Interviewer: The target is the KOW domain-containing protein from Stentor coeruleus: MMSSHLSKDLKDKHGVRAMPIRRGDEVIVVRGQNKSHAGKVIAVYRKRFCIHIERYTKEKSNGQTVPVPVHTSNVFITKLKMTEDRKNLIERKAQNRRDKGKWAKKDIAGVD

The starting nanobody, numbered sequentially like the target, is: EVQLVESGGGLVQPGGSLRLSCAASDYLSNFIFLGWYRQAPGKGREFVAAIILGDIISYADSVKGRFTISRDNSKNTVYLQMNSLRAEDTAVYYCAAIGKYNIDKKYWGQGTQVTVSS

Co-folded model of the target and the binder:
Amino acid sequence: MMSSHLSKDLKDKHGVRAMPIRRGDEVIVVRGQNKSHAGKVIAVYRKRFCIHIERYTKEKSNGQTVPVPVHTSNVFITKLKMTEDRKNLIERKAQNRRDKGKWAKKDIAGVD
Amino acid sequence: EVQLVESGGGLVQPGGSLRLSCAASDYLSNFIFLGWYRQAPGKGREFVAAIILGDIISYADSVKGRFTISRDNSKNTVYLQMNSLRAEDTAVYYCAAIGKYNIDKKYWGQGTQVTVSS
């Protein structure tokens, strides 16, 4: 599962901590030498656990410009591309977190 | 249009301290990245420190333990406290920011010179 953490604003807004990353999401790189690049996800490579981010490229020694691969653990999602299936996934994940909180009441020391 | 104004640079002896400031023309909460880069003569601009998404603090390995990034939201200002300065810290220091509503645009200050020399 190729999930990335949500920004605090998105986590607070939607009640979820992470989402499977998708093309069209906006992200910011938070780890590695590539900190500070932010942009739209333009490709997702699930076998390699990496993404390409819009306008995030490097020059090879031969002068060619190539995309920089970024592992999903090194980015946070700052804006979700919203589709109907994505909205449904968000609501299910948010409900599960609320339900776990509600049912995580204190049944300690054999009271029940 | 976001403006960033750096201040606090200067000449200091090795082992000394300086505090850099970066005043932003917008609320700090409107930025997903607020940080510092530096550029020594003849070298590329290198990452120093940043506050990312309001609460993720990151440092370059070369400055960990010596530099501290902080902010004052009421003054829309980001600080870089630089301690135990070394000659290799000599550079122009630039404030940089990325806004949350236009992530394609990275704002830069004009830079402030830090010189560590005896």

Designer: All structures and outcomes here are computed predictions, untested by experiment.

Interviewer: Compared with the starting design, does Ile32Thr + Ser58Arg + Ile103Leu + Lys106His improve binding?

Designer: No, predicted binding declines sharply. Originally, Ile32 rests on target Ile28, and Ile103 on target Glu26, Ala38 and Gly39, while Ser58 and Lys106 hydrogen-bond to target Lys35 and Ser36, respectively. The variant cannot be placed reliably, so the cause is unclear. The starting design remains the template, our best so far.

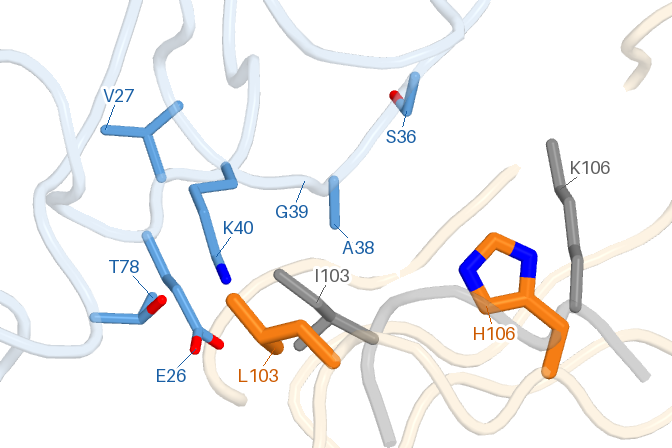
Ile103Leu and Lys106His near target Glu26, Ser36 and Ala38, with old side chains gray, new ones orange and target residues blue. Here and below, any dashes link polar atoms that lie close in one sampled model; the text follows the consensus of the predictions, so the two can differ.

Interviewer: Does Asn102Asp + Lys106Arg enhance binding?

Designer: No, modelled binding is essentially unaltered. Neither residue at binder position 102 makes a lasting contact. Arg106 hydrogen-bonds to the backbone of target Ser36, the residue lysine already reached, so this CDR3 swap may simply trade one donor for another.

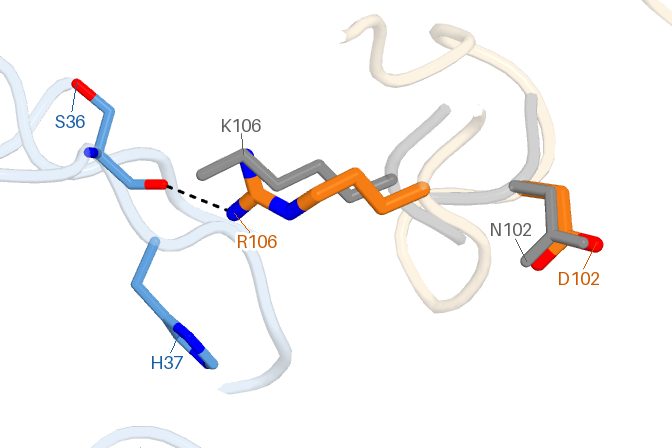
Lys106Arg and Asn102Asp, shown with target Ser36 and His37.

Interviewer: Is Phe33Ser + Asp104Arg an upgrade or a downgrade?

Designer: A predicted upgrade, and the new template. In CDR1, Phe33 lay against target Ile28 and Ser36, whereas the small Ser33 hydrogen-bonds to Ser36. In CDR3, Asp104 paired with target Arg55 but sat near the negative Glu54. Arg104 forms a salt bridge with Glu54 and still leans on Arg55, despite the positive charges there and on target Lys40. Either substitution could carry the gain.

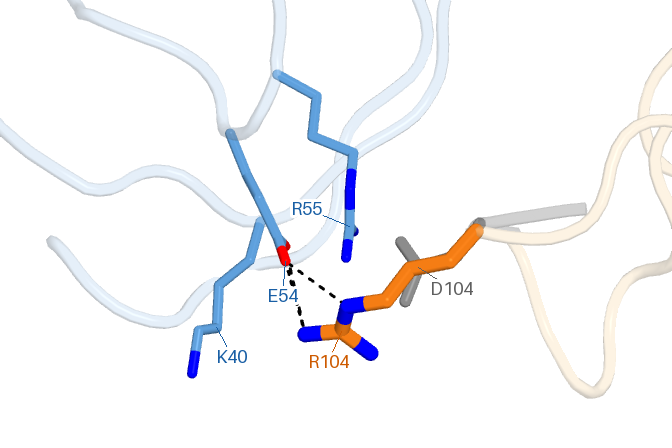
Asp104Arg among target Lys40, Glu54 and Arg55.

Interviewer: Does Asp55Glu + Arg104Ser + Lys106Arg improve on that template?

Designer: No, predicted binding is on a par. Ser104 gives up the salt bridge and only grazes target Arg55. Binder positions 55 and 106 have no stable contacts in this template; now Glu55 brushes target Lys8, and Arg106 hydrogen-bonds to target Ser36.

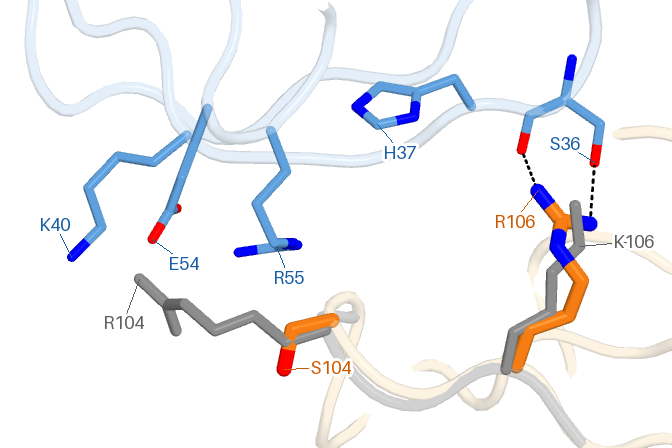
Arg104Ser and Lys106Arg with target Ser36, Glu54 and Arg55.

Interviewer: Does just Asp55Glu + Arg104Ser enhance binding?

Designer: No, computed binding is about the same, and the template stays. Glu55 finds no steady partner, and Ser104 again skims target Arg55. Perhaps losing arginine's attraction to target Glu54 is offset by relieving its repulsion from Lys40 and Arg55.

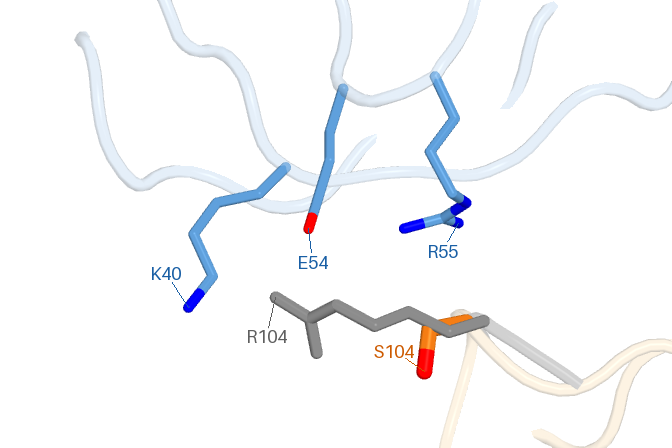
Arg104Ser beside target Lys40, Glu54 and Arg55.

Interviewer: Is Asp55Glu + Ser58Ala + Tyr101Ser + Lys106Arg a step up or down?

Designer: A step up in the predictions, and all four are kept. Ser58 only brushed target Val30 and Lys35, while Ala58 settles against Lys35, although binder Tyr59 loses its backbone hydrogen bond to that lysine. Arg106 bonds to target Ser36, including its backbone, and Glu55 grazes target Lys8. Position 101 has no steady contact either way. Alanine's methyl may suit lysine's hydrocarbon stem, but this round does not isolate it.

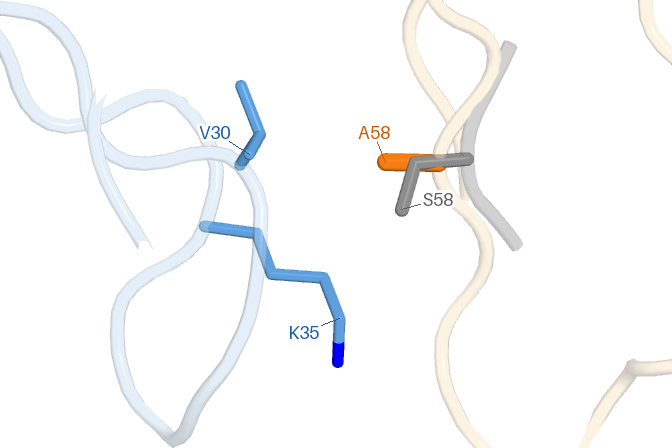
Ser58Ala next to target Val30 and Lys35.

Interviewer: Does Leu53Asp + Ile56Phe + Tyr59Lys, all in CDR2, improve binding?

Designer: Yes, predicted binding improves, making this the template. Leu53 touched target Ser7, Ile28, Phe76 and Thr78. Asp53 keeps Ser7 and Phe76 and hydrogen-bonds to the backbone of target Lys8, which a leucine side chain cannot do. The larger Phe56 retains target Val30 and Phe76 and adds Arg31. Position 59 still only skims target Lys35, while binder Ile32 gains target Thr78. The new bond and broader packing plausibly both help.

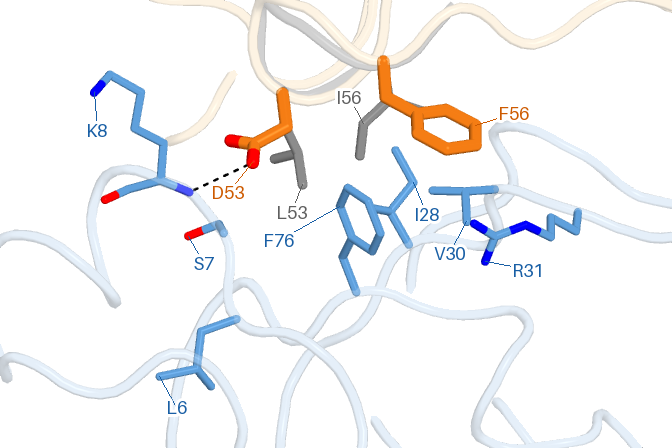
Leu53Asp and Ile56Phe with target Ser7, Lys8, Val30, Arg31 and Phe76.

Interviewer: Does Ile32Thr + Ile52Val + Asp53Pro + Ile98Pro enhance binding?

Designer: No, it greatly reduces expected binding, and no trustworthy complex emerges. In the template, Ile32 and Ile52 both press on target Ile28, with Ile52 also covering Val30 and Ser36. Smaller residues might loosen that packing, while the prolines could distort the loops and remove Asp53's hydrogen bond.

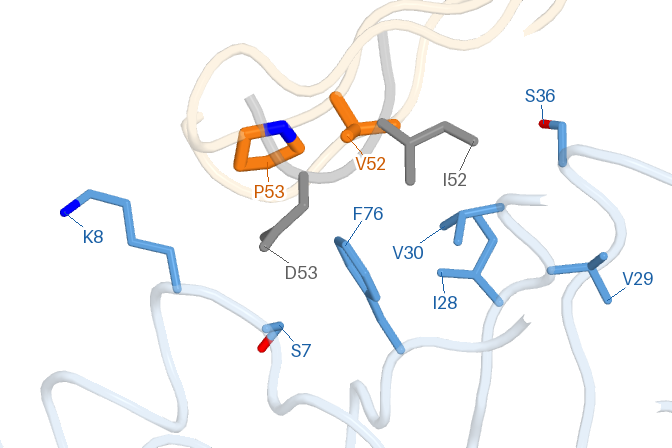
Ile52Val and Asp53Pro laid onto the template's pose, near target Lys8, Ile28 and Val30.

Interviewer: Is Ile103Asn + Arg106Ser an upgrade or a downgrade?

Designer: A predicted downgrade. Asn103 loses isoleucine's packing on target Glu26, Ala38 and Gly39, and the short Ser106 loses the bonds to target Ser36. CDR3 finds other contacts, including Asn102 with target Lys79 and Arg104 with target Glu26, but these apparently do not compensate.

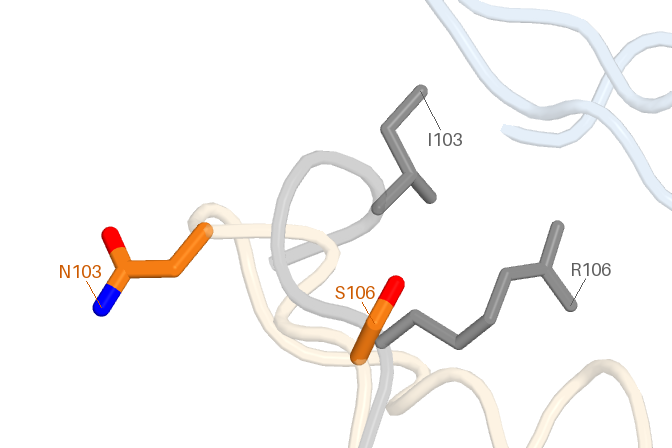
Ile103Asn and Arg106Ser, with the old binder laid onto the new pose.

Interviewer: Does Asp53Leu + Phe56Ile + Lys59Tyr + Arg104Ser improve on the template?

Designer: No, modelled binding declines. Leu53 returns to target Ile28 but loses the Lys8 backbone bond, Ile56 misses target Arg31, and Ser104 drops the bridge to target Glu54. Since Arg104Ser appeared earlier in neutral variants, the CDR2 reversals are the likelier cause.

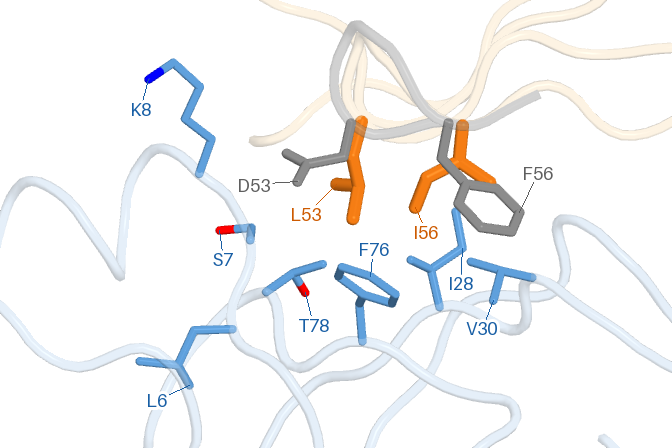
Asp53Leu and Phe56Ile near target Lys8, Ile28, Val30 and Phe76.

Interviewer: Does Ile32Tyr + Ser33Asp + Phe56Lys + Ala58Leu strengthen binding?

Designer: No, predicted binding is much weaker, with no dependable pose to inspect. Charges replace Ser33, which bonded to target Ser36, and Phe56, which covered target Val30 and Phe76. Burying them could be costly, as could extra bulk at binder positions 32 and 58.

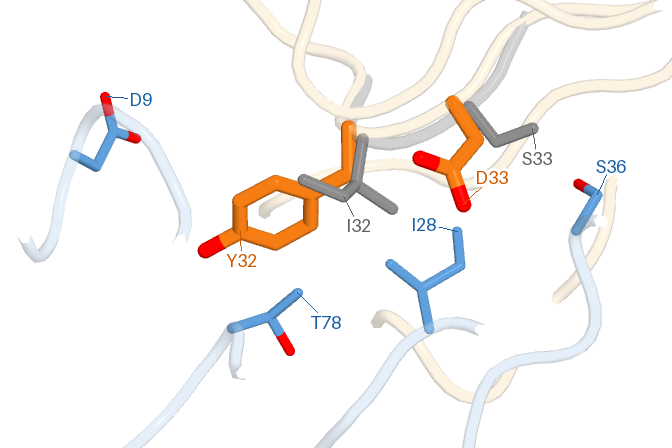
Ser33Asp and Ile32Tyr overlaid on the template's pose, with target Ile28, Ser36 and Thr78.

Interviewer: Which way does Asp53Thr + Phe56Val + Ile98Asn + Arg104Asp move binding?

Designer: Far downward, by prediction. Thr53 loses target Lys8, Val56 loses target Arg31, and Asn98 lacks isoleucine's light touch on target Ser36 and Ala38. Binder Arg106 also loses some bonding to Ser36. New salt bridges, from Asp104 to target Arg55 and Glu55 to target Lys11, seem a poor exchange.

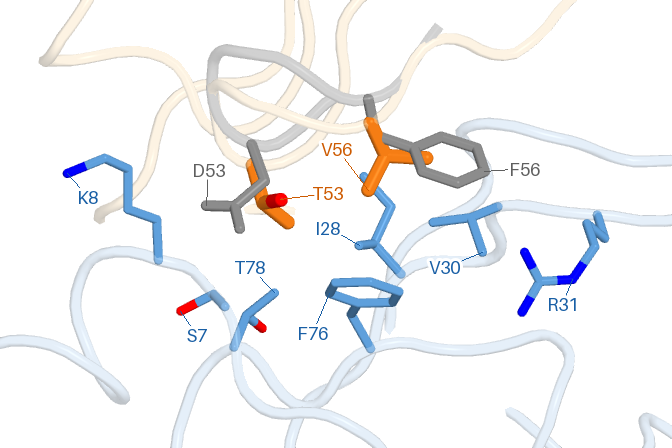
Asp53Thr and Phe56Val with target Lys8, Val30, Arg31 and Phe76.

Interviewer: Does Lys59Asp + Ile103Arg + Arg104Tyr + Arg106Leu improve binding?

Designer: No, computed binding declines. Asp59 makes a backbone hydrogen bond to target Lys35, and Tyr104 trades the Glu54 salt bridge for hydrogen bonds to target Glu26 and Thr78. But Arg103 and Leu106 both disengage, echoing the earlier round that replaced these two positions together.

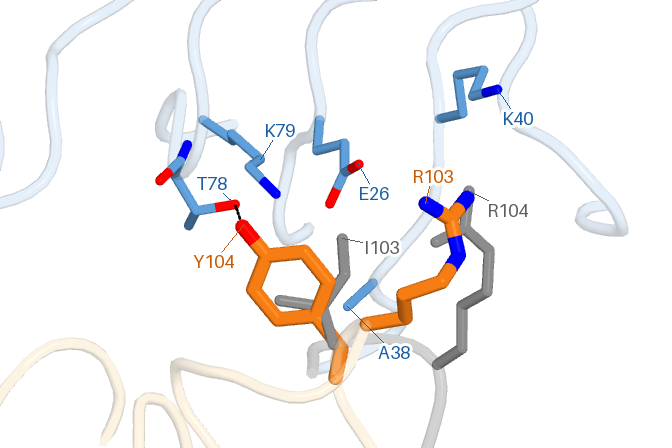
Arg104Tyr and Ile103Arg near target Glu26, Ala38 and Thr78, with the old binder laid onto the new pose.

Interviewer: Does Ile52Ser + Ile98Leu + Lys100Arg enhance binding?

Designer: No, it severely reduces predicted binding and leaves the binder's placement uncertain. Serine would remove Ile52's hydrophobic cover over target Ile28 and Val30. That is a plausible cause, though the change at 98 or a disturbance of Lys100's salt bridge with target Asp9 could contribute.

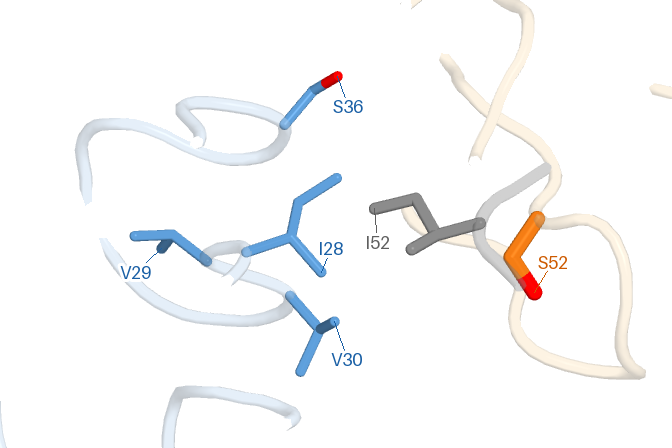
Ile52Ser laid onto the template's pose, beside target Ile28, Val30 and Ser36.

Interviewer: Is Ile32Tyr + Arg104Tyr + Arg106Lys an upgrade or a downgrade?

Designer: A modelled downgrade. Tyr32 bonds to the backbone of target Thr78 but loses Ile28. Tyr104 replaces the salt bridge with hydrogen bonds to target Glu54 and the Lys40 backbone. Lys106 fails to hold target Ser36, perhaps because it lacks arginine's reach and spread of donors.

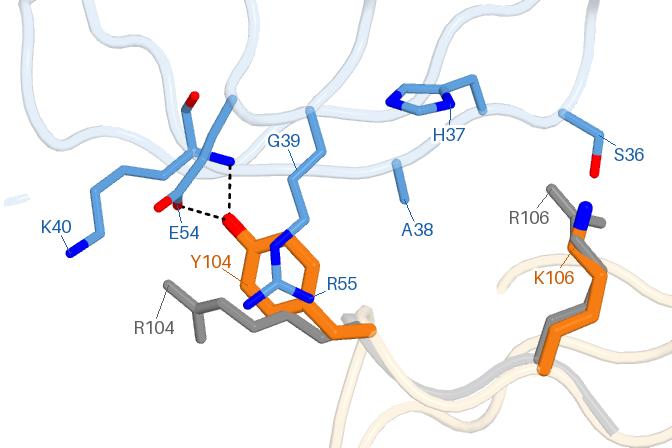
Arg104Tyr and Arg106Lys with target Ser36, Lys40, Glu54 and Arg55.

Interviewer: Does Ile52Phe + Asp53Met + Ile98Pro + Arg104Thr bind better than the template?

Designer: No, expected binding falls steeply, and no reliable arrangement is found. Phenylalanine may crowd the spot where Ile52 meets target Ile28 and Val30, and methionine is ill suited to Asp53's bond with target Lys8. The CDR3 substitutions could also matter.

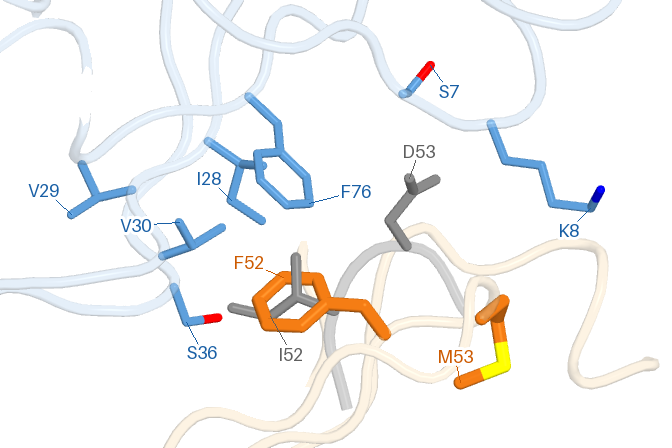
Ile52Phe and Asp53Met overlaid on the template's pose, near target Lys8, Ile28 and Val30.

Interviewer: Does Asp53Leu + Lys59Leu enhance binding?

Designer: No, it greatly reduces predicted binding. Leu53 exchanges the bond to target Lys8 for packing on Ile28, while position 59 still grazes target Lys35. Binder Ile32 and Phe56 also lose target Thr78 and Arg31, respectively. Leu53 was present in a milder decline earlier, so the contacts do not explain the size of this one.

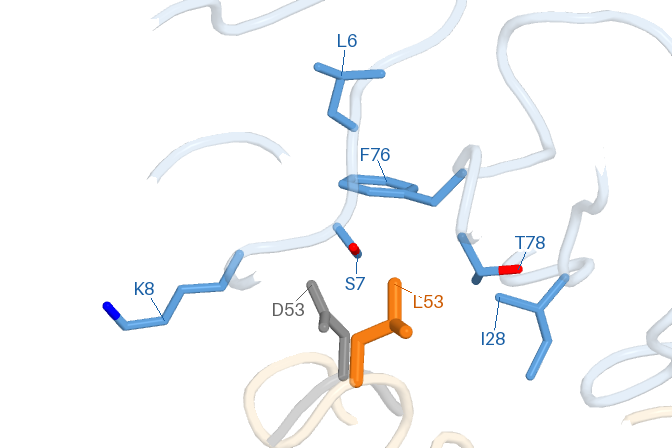
Asp53Leu among target Ser7, Lys8, Ile28 and Phe76.

Interviewer: Is Ile52Arg + Phe56Leu + Ile98Met a step up or down?

Designer: A large predicted step down, without a credible pose. Arginine would bring charge to Ile52's hydrophobic seat on target Ile28 and Val30, and Leu56 would offer target Arg31 and Phe76 less surface than phenylalanine. Neither effect is separable from Ile98Met.

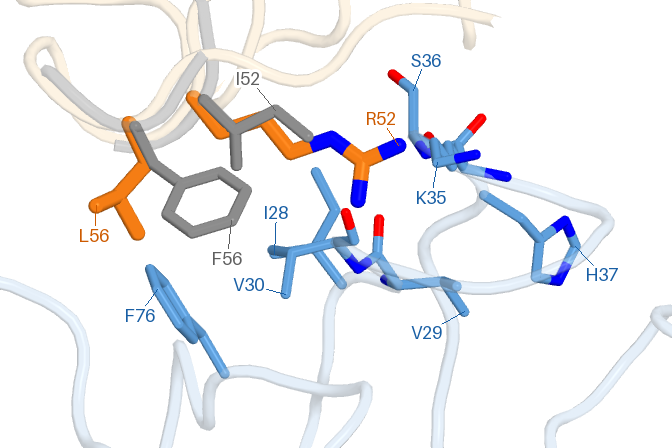
Ile52Arg and Phe56Leu laid onto the template's pose, with target Ile28, Val30 and Phe76.

Interviewer: Does Ser33Gln + Phe56Ile + Ile103Asp improve binding?

Designer: No, computed binding declines sharply, and the complex is too uncertain to read. Asp103 would put negative charge where isoleucine meets target Glu26. Gln33 may be too long for serine's bond to target Ser36, and Ile56 previously fell short of target Arg31.

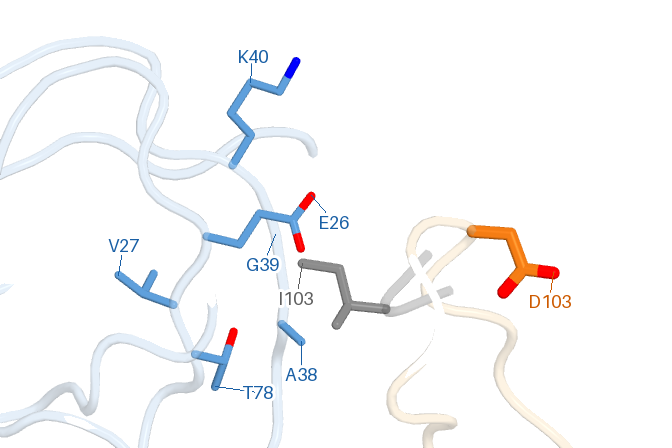
Ile103Asp overlaid on the template's pose, near target Glu26, Ala38 and Gly39.

Interviewer: Which design is best overall?

Designer: The template from round seven, carrying Phe33Ser + Leu53Asp + Asp55Glu + Ile56Phe + Ser58Ala + Tyr59Lys + Tyr101Ser + Asp104Arg + Lys106Arg. It is predicted to bind far better than the start, with a confidently modelled interface.

Its sequence is: EVQLVESGGGLVQPGGSLRLSCAASDYLSNFISLGWYRQAPGKGREFVAAIIDGEFIAKADSVKGRFTISRDNSKNTVYLQMNSLRAEDTAVYYCAAIGKSNIRKRYWGQGTQVTVSS

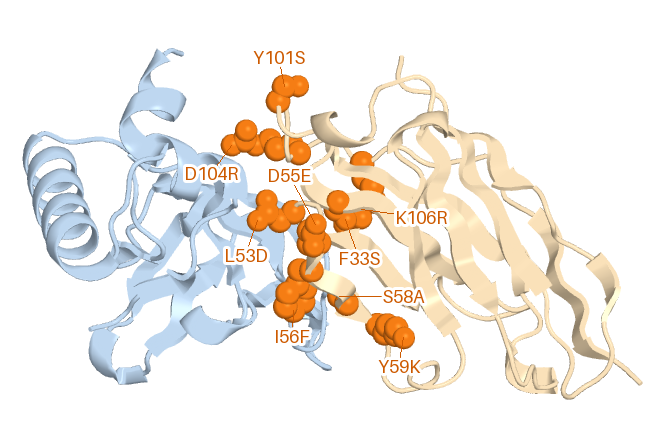
The whole final complex, target pale blue and binder pale orange, with side chains that differ from the start as orange spheres.

Interviewer: What does this target want from a binder?

Designer: The predictions favor hydrophobic cover over target Ile28, Val30 and Phe76, supplied by binder Ile32, Ile52 and an aromatic Phe56. Further packing comes from Ile103 on target Glu26, Ala38 and Gly39, and from framework Phe47 and a small Ala58 on target Lys35. Around these, they favor well-placed polar groups: Asp53 for the target's Lys8 backbone, Ser33 and Arg106 for its Ser36, and Lys100 for its Asp9. Binder position 104 seems more forgiving, accepting arginine or serine.

They disfavor variants that resize or charge Ile52, put proline in the contact loops, give up Asp53 or make position 103 polar, and extra salt bridges do not guarantee a gain. Because substitutions always came in groups, these preferences are inferences; every change to Ile52, for instance, also came with a change to Ile98, so the predictions favor keeping both.